Editing a minibinder against a DUF234 protein

The target is a DUF234 domain-containing protein from Eubacteriales.

Target sequence: MWELNAKGRLPFCFDKVGRWWNNNTEIDLVAYDSTGQDILFGECKYTKEPMDIDIFYTLLEKKKAVIWNKDNRRESFIFFSINGYTERMKALAAVRNDILLCEQTL

Starting binder sequence: NKDIKKLKRLLKKLEKLKAKLKKKGGSRRAISLAIAMIFLIRKAIRDAEKNPDDDDVKEKVKFFIRLGKSIIKKASKKLAQ

The two are predicted to dock like this:
Amino acid sequence: MWELNAKGRLPFCFDKVGRWWNNNTEIDLVAYDSTGQDILFGECKYTKEPMDIDIFYTLLEKKKAVIWNKDNRRESFIFFSINGYTERMKALAAVRNDILLCEQTL
Amino acid sequence: NKDIKKLKRLLKKLEKLKAKLKKKGGSRRAISLAIAMIFLIRKAIRDAEKNPDDDDVKEKVKFFIRLGKSIIKKASKKLAQ
């Protein structure tokens, strides 16, 4: 039995994770804490081109279809790119604490 | 399959890392990374078992092996302190 924190102040505990899709939209990763307010959206790019900021703005539109705790959720974003990230994407992530670019320096 | 075995070993290490991060109160970014990597590596293992000769699958598997090793190495250095 997992316990709900009445204040939702657990430090970030995801207990549901998977690929999300409907007829029109697909998100590679959605993870959320069923007892809290935190949700994580993720996308992967496996192409020859570095990932650019358009994927984030597309994800902002796609996430609107994810019906979970919409009035009071804290959203975060994680990205994976086999061929790295553009300078614009790195700059965006540098000014937003809710974006994580996985291992641009691998 | 040698690469599948590597991914399965990395997966076990990442699951232990996630548990340790949660117990110690690790950062939101570190926990998010661990959760995402575990999910993606499990998917890569399934894809590689289903389509072992697909060149795109092989490239993804190699990517996640390299990435998982990097993450574990960084975490191991921090824990050795």

All structures and binding effects described here are computed predictions, not experimental measurements.

Step 1 changes the binder's Gly26 to Arg, in a loop, and Lys43 to Arg, in helix 2. Neither original residue has a steady target contact. The variant shows greatly reduced predicted binding, so the starting design remains the incumbent, the best so far. Arg43 forms a salt bridge with target Asp28 but lies against the like-charged Arg19. The binder shifts, and its Arg28 loses a salt bridge to target Asp38. Either edit could be responsible.

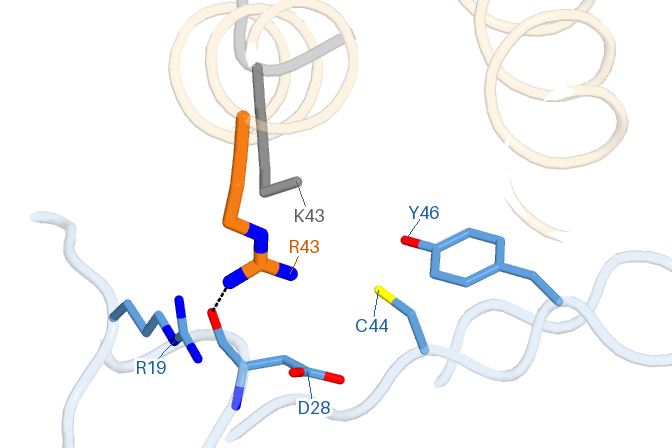
Lys43 to Arg, with the old side chain gray, the new one orange, and target residues including Arg19 and Asp28 blue. Dashes in these pictures mark polar contacts in a single prediction; some don't hold up in repeat predictions, and the text doesn't count them.

Step 2 pairs Lys43 to Arg with Asp56 to Glu, in helix 3, where the aspartate also lacks a steady target partner. The edits leave an about equally good predicted binder and are not kept. Arg43 again sits near target Arg19, while Glu56 stays free. Since Arg43 is tolerated here, the earlier loss probably involves replacing Gly26, whose flexibility may suit the loop.

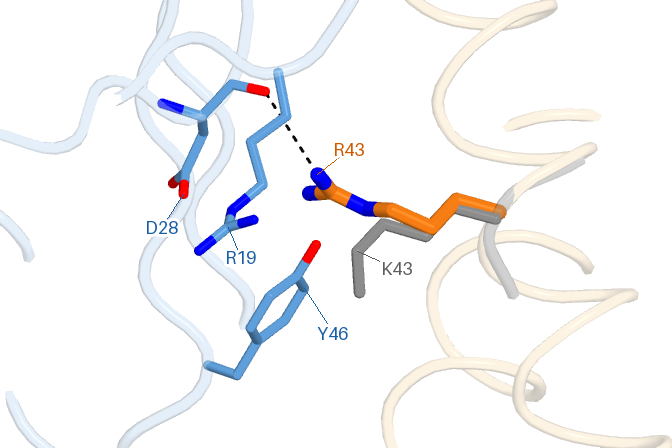
Lys43 to Arg, near target Arg19, Asp28 and Tyr46.

Step 3 changes Phe39 to Arg and Glu59 to Lys. Phe39, in helix 2, covers target Val17, Gly18, Arg19 and Leu29, while Glu59, in helix 3, rests on target Ile82. With these edits, the binder is predicted to bind less tightly. Arg39 keeps only target Val17, hydrogen bonding to its backbone, Lys59 hardly reaches the target, and the pose moves. Lost aromatic packing is a plausible cause, though the edits are not separated.

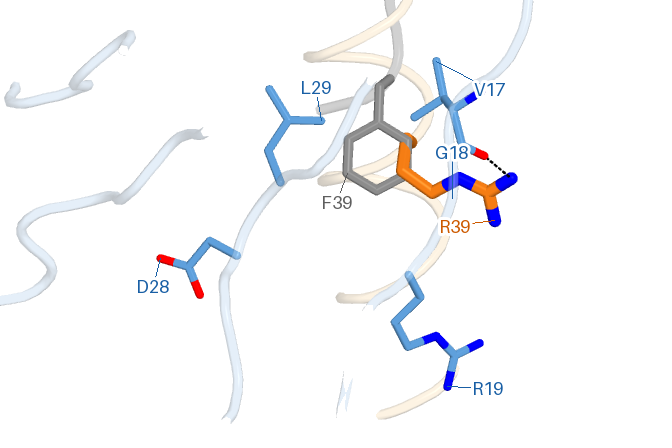
Phe39 to Arg, beside target Val17, Gly18, Arg19 and Leu29.

Step 4 changes Glu59 to Ile alone, at the same contact with target Ile82. The variant shows improved predicted binding and becomes the incumbent, carrying Ile59 forward. The new side chain only grazes target Ile82, so added packing does not explain the gain. It may help to remove a charge from beside a hydrophobic residue.

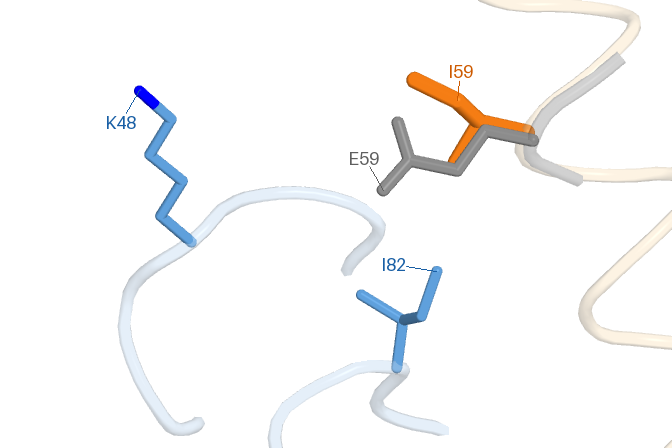
Glu59 to Ile, with target Lys48 and Ile82.

Step 5 changes the binder's Leu40 to Met and Phe63 to Met. Leu40, in helix 2, touches target Cys44 and Phe80, and Phe63, in helix 3, meets target Tyr46, Phe80, Ser81 and Ile82. The pair leaves a weaker predicted binder. Met40 adds target Leu29, but Met63 loses target Phe80, and binder Leu33 loses packing too. Flexible methionines may fit this surface less snugly.

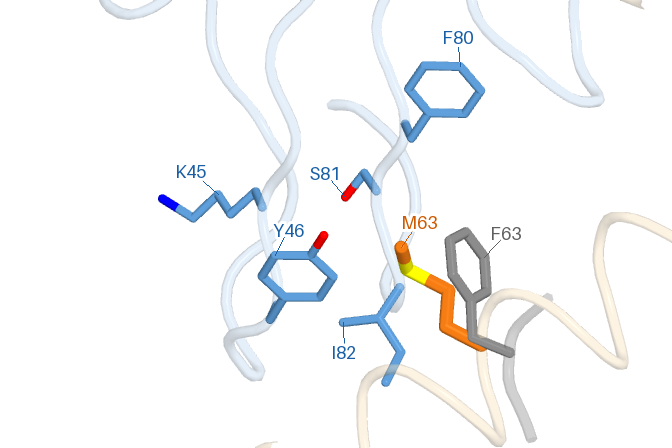
Phe63 to Met, among target Tyr46, Phe80, Ser81 and Ile82.

Step 6 tests Asp56 to Glu by itself, at a position with no steady target contact. With this edit, the modelled binder appears to bind about as tightly, and the incumbent stands. Glu56 also stays clear of the target, so a longer side chain of the same charge probably matters little.

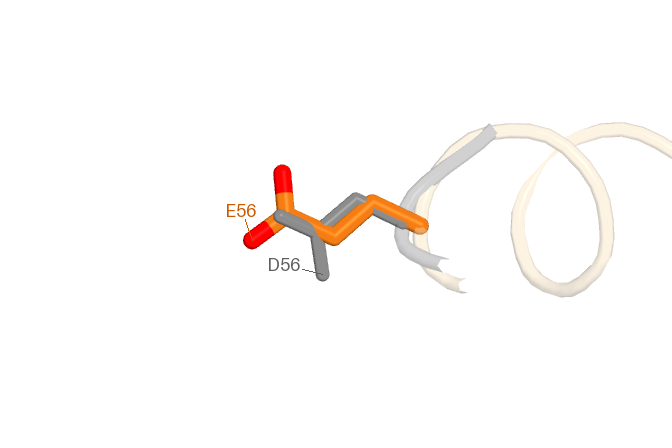
Asp56 to Glu, with no target residue close enough to draw.

Step 7 changes Ser32 to Leu, where helix 2 rests on the target's Leu40. The variant shows essentially unchanged predicted binding and is set aside. Leu32 keeps the same partner, while binder Ile35 loses target Val17. The extra hydrophobic bulk seems to fit without adding anything useful.

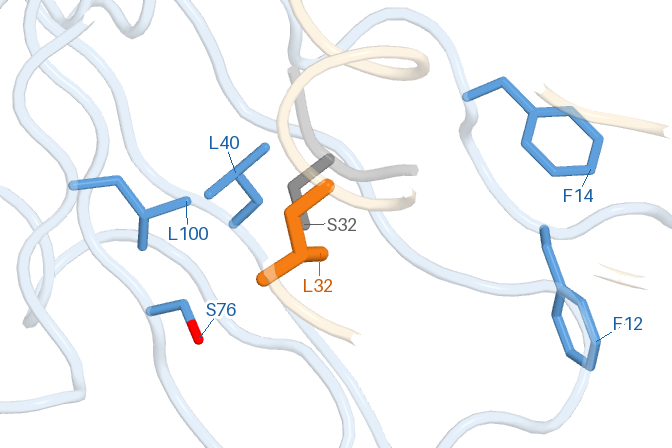
Ser32 to Leu, near target Phe12, Phe14 and Leu40.

Step 8 changes Phe39 to Gly, removing the ring that lies over target Val17, Gly18, Arg19 and Leu29. This leaves a far weaker binder in the prediction. Gly39 only brushes target Val17, and binder Ile35 loses that contact. As a single edit, it gives good reason to think the ring's packing supports the interface, although glycine may also destabilize the helix.

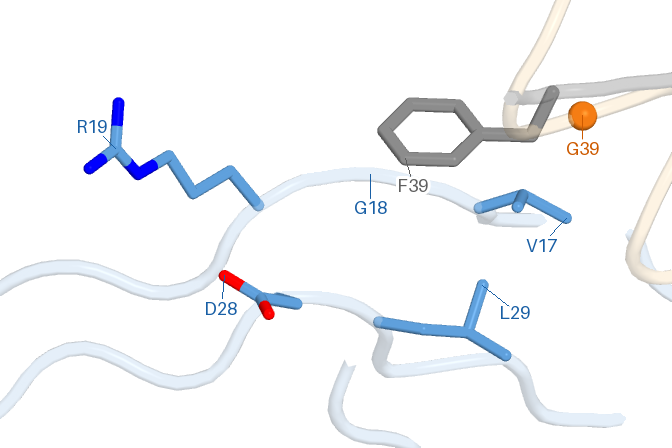
Phe39 to Gly, opposite target Val17, Gly18, Arg19 and Leu29.

Step 9 combines the binder's Leu40 to Met with Arg66 to Lys. The leucine touches target Cys44 and Phe80, while Arg66, in helix 3, just reaches target Ile82. With both edits, the binder is expected to bind far less tightly. Met40 keeps its partners and Lys66 has none, but binder Leu33, Phe39 and Leu67 each lose some packing. Both Met40 variants fare poorly, which casts suspicion on that edit without isolating it.

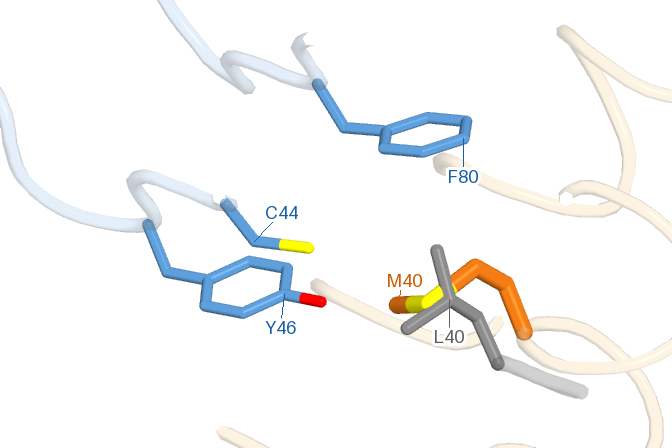
Leu40 to Met, facing target Cys44, Tyr46 and Phe80.

Step 10 changes Arg28 to Ile and Phe63 to Ser. Arg28, in helix 2, forms a salt bridge with target Asp38, hydrogen bonds to Ser76, and lies against Phe12 and the like-charged Arg74. Binder Phe63 contacts target Tyr46, Phe80, Ser81 and Ile82. The variant shows sharply reduced predicted binding. No reliable placement emerges, so new contacts cannot be read. Removing a polar anchor and an aromatic one together may leave too little to position the binder.

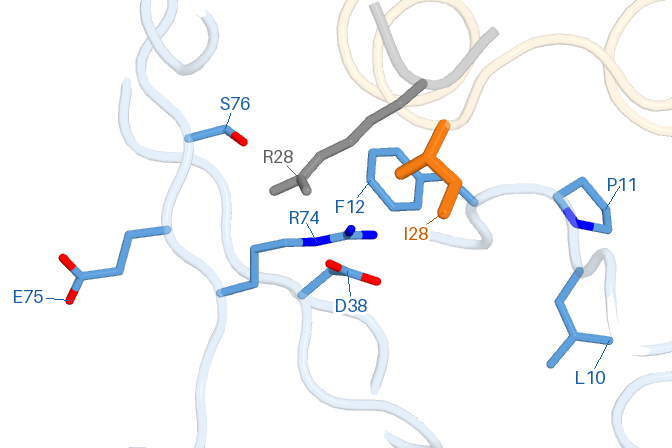
Arg28 to Ile, laid onto the earlier design's pose, with target Phe12, Asp38, Arg74 and Ser76.

Step 11 changes Phe64 to Asn, where helix 3 leans on target Tyr46. The edit leaves a weaker predicted binder. Asn64 makes only glancing contact with that tyrosine, and binder Met37 loses target Phe80. A small polar amide is probably a poor substitute for one ring packing against another.

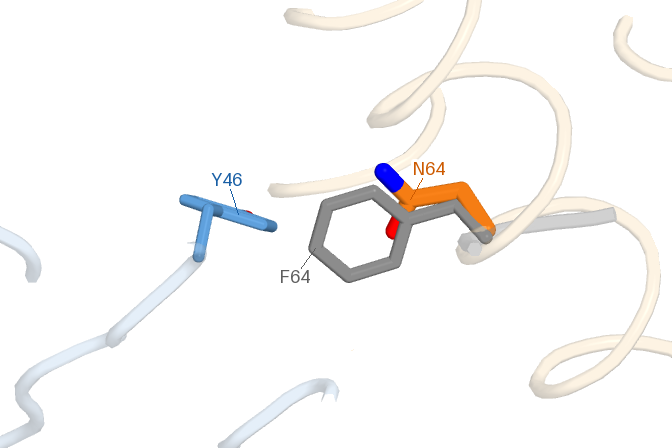
Phe64 to Asn, next to target Tyr46.

Step 12 changes Lys60 to Met, at another helix 3 contact with target Tyr46. With this edit, the modelled binder appears to bind much less tightly. Met60 still touches the tyrosine, but the binder shifts and its Arg28 loses the salt bridge to target Asp38. The local contacts do not explain so large an effect.

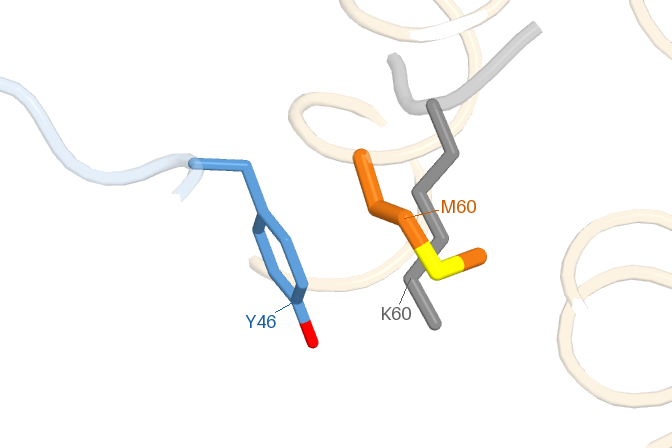
Lys60 to Met, beside target Tyr46.

Step 13 changes Ser32 to Glu and Ala36 to Leu, both in helix 2. The serine touches target Leu40, and the alanine sits against target Ile78 and Phe80. The variant shows reduced predicted binding. In a shifted pose, Glu32 meets target Phe12 and Phe14, Leu36 meets target Phe14 and Leu29, and binder Arg28 loses its salt bridge. Leucine may be too large for the alanine's space, though the new charge could also contribute.

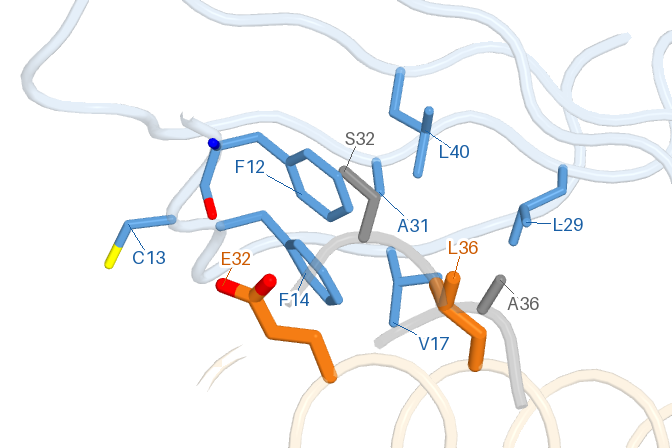
Ala36 to Leu and Ser32 to Glu, with target Phe12, Phe14, Leu29 and Leu40.

Step 14 changes Leu33 to Val in helix 2, where the leucine reaches target Ile78, Phe80, Cys102 and Leu106. The edit leaves a weaker binder in the prediction. Val33 retains only target Leu106, and the pose moves. Valine is hydrophobic too, but is probably too short to span this patch.

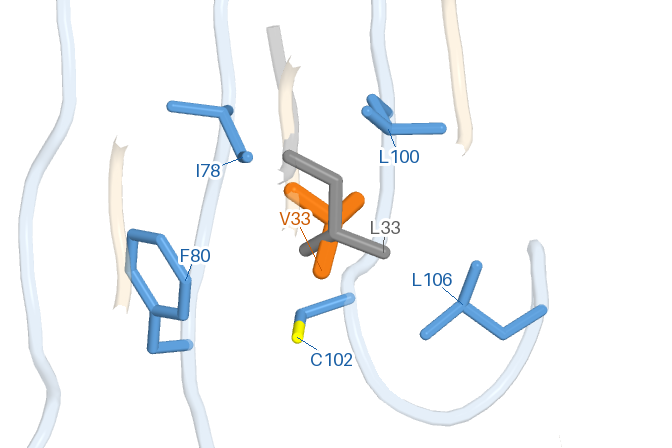
Leu33 to Val, among target Ile78, Phe80, Cys102 and Leu106.

Step 15 changes the binder's Met37 to Arg and Leu40 to Phe. Both original helix 2 residues touch target Phe80, and the leucine also meets target Cys44. With this pair, the binder is predicted to bind far less tightly. Arg37 finds no steady partner. Phe40 adds target Leu29, but binder Leu33 and Ala36 come off target Phe80. The charge, the bulkier ring or both may disrupt this hydrophobic cluster.

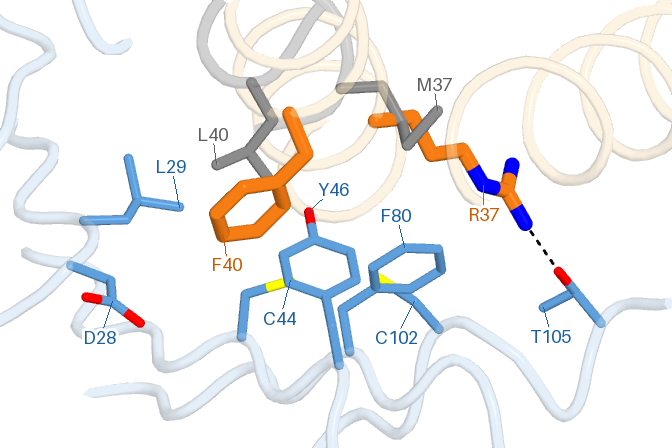
Leu40 to Phe and Met37 to Arg, near target Leu29, Cys44 and Phe80.

Step 16 changes Lys18 to Tyr and Lys22 to Arg in helix 1. Lys18 has no steady target contact, and Lys22 touches target Cys13. The variant shows improved predicted binding, and both edits join Ile59 in the new incumbent. Tyr18 hydrogen bonds to the backbone of target Phe14, Arg22 lies across target Pro11 and Cys13, and binder Ile31 gains contact with target Phe14. A broader hold on this target loop likely helps, but neither edit can take the credit alone.

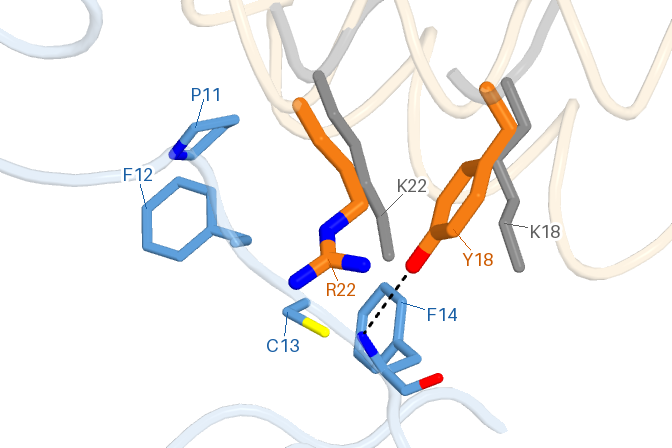
Lys18 to Tyr and Lys22 to Arg, along target Pro11, Phe12, Cys13 and Phe14.

Step 17 changes Leu67 to Val in helix 3, where the leucine contacts target Phe80, Cys102 and Glu103. The edit leaves an about equally good predicted binder, and the incumbent keeps its leucine. Val67 only skims target Cys102 and Glu103. This packing seems more dispensable than that of binder Leu33, where the same substitution has a cost.

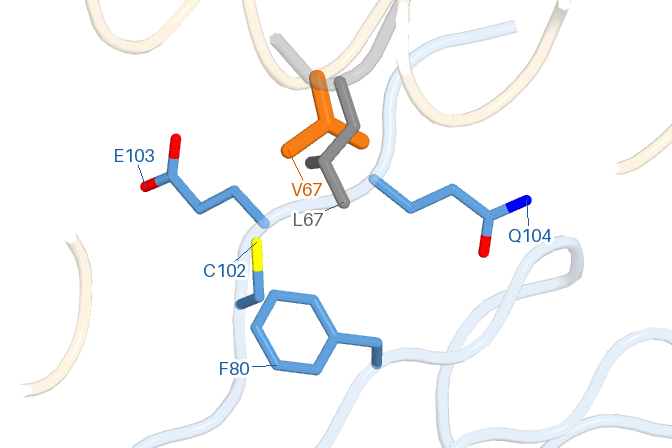
Leu67 to Val, with target Phe80, Cys102 and Glu103.

Step 18 changes Lys60 to Gly and Arg66 to Asn. Lys60 rests on target Tyr46, while Arg66 now lightly brushes target Thr105 and Leu106. With these edits, the binder is expected to bind much less tightly. Its position is too uncertain to assign contacts. Losing Lys60 may matter, as step 12 suggests, and both replacements tend to weaken helices.

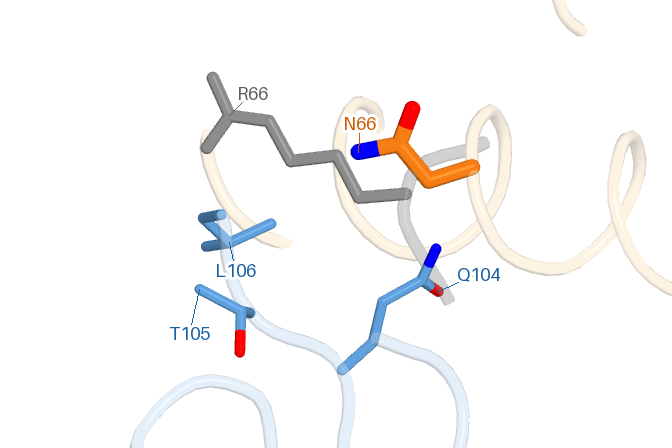
Arg66 to Asn, near target Gln104, Thr105 and Leu106.

Step 19 changes Phe39 to Ala and Lys58 to Ile. Phe39 covers target Val17, Gly18, Arg19 and Leu29, whereas Lys58, in helix 3, has no steady target partner. The variant shows reduced predicted binding. Ala39 scarcely reaches target Val17 and Leu29, and Ile58 remains free. The missing ring is the likelier cause, consistent with the arginine and glycine variants at position 39.

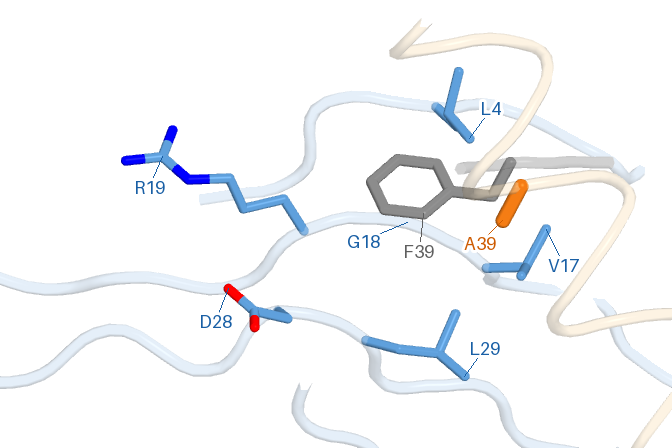
Phe39 to Ala, facing target Val17, Gly18, Arg19 and Leu29.

The best design overall is the incumbent from step 16, carrying Lys18 to Tyr, Lys22 to Arg and Glu59 to Ile. It is predicted to bind far better than the starting design, with a confidently modelled interface.

Final binder sequence: NKDIKKLKRLLKKLEKLYAKLRKKGGSRRAISLAIAMIFLIRKAIRDAEKNPDDDDVKIKVKFFIRLGKSIIKKASKKLAQ

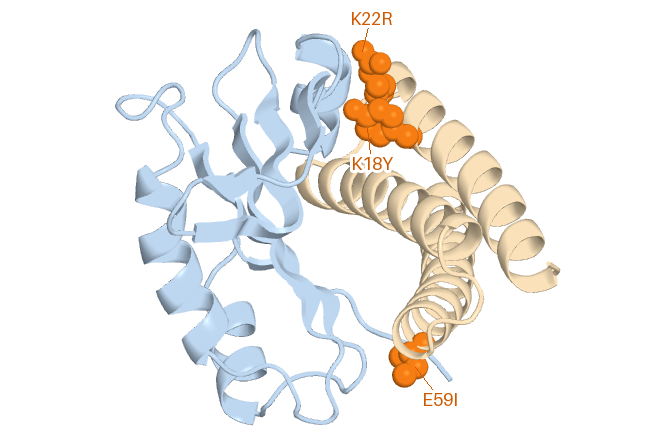
The whole final complex, with the target pale blue, the binder pale orange, and side chains that differ from the start as orange spheres.

The predictions favor a binder that lays closely fitted hydrophobic side chains across the target's strands. Binder Phe39 supplies a ring over target Val17 and Leu29, and binder Leu33 has the reach for target Ile78 and Phe80. The binder's small Ala36 and nonpolar Met37, Leu40 and Phe63 complete the cluster around target Phe80, though the evidence for them comes from paired edits. Target Tyr46 is best served, among the residues tried, by binder Phe64 and Lys60.

Around this core, the predictions favor Tyr18 and Arg22 together against the target loop from Pro11 to Phe14, and isoleucine over glutamate at binder position 59. Binder Arg28 also looks worth keeping, since its salt bridge to target Asp38 disappears in several poorer variants. Binder positions 32, 43, 56 and 67 tolerate at least one substitution without benefit. The predictions argue against shrinking the binder's Phe39, Leu33 or Phe64 and against replacing its Lys60. Less certainly, they discourage replacing its loop Gly26 or adding charge or bulk to the cluster around target Phe80.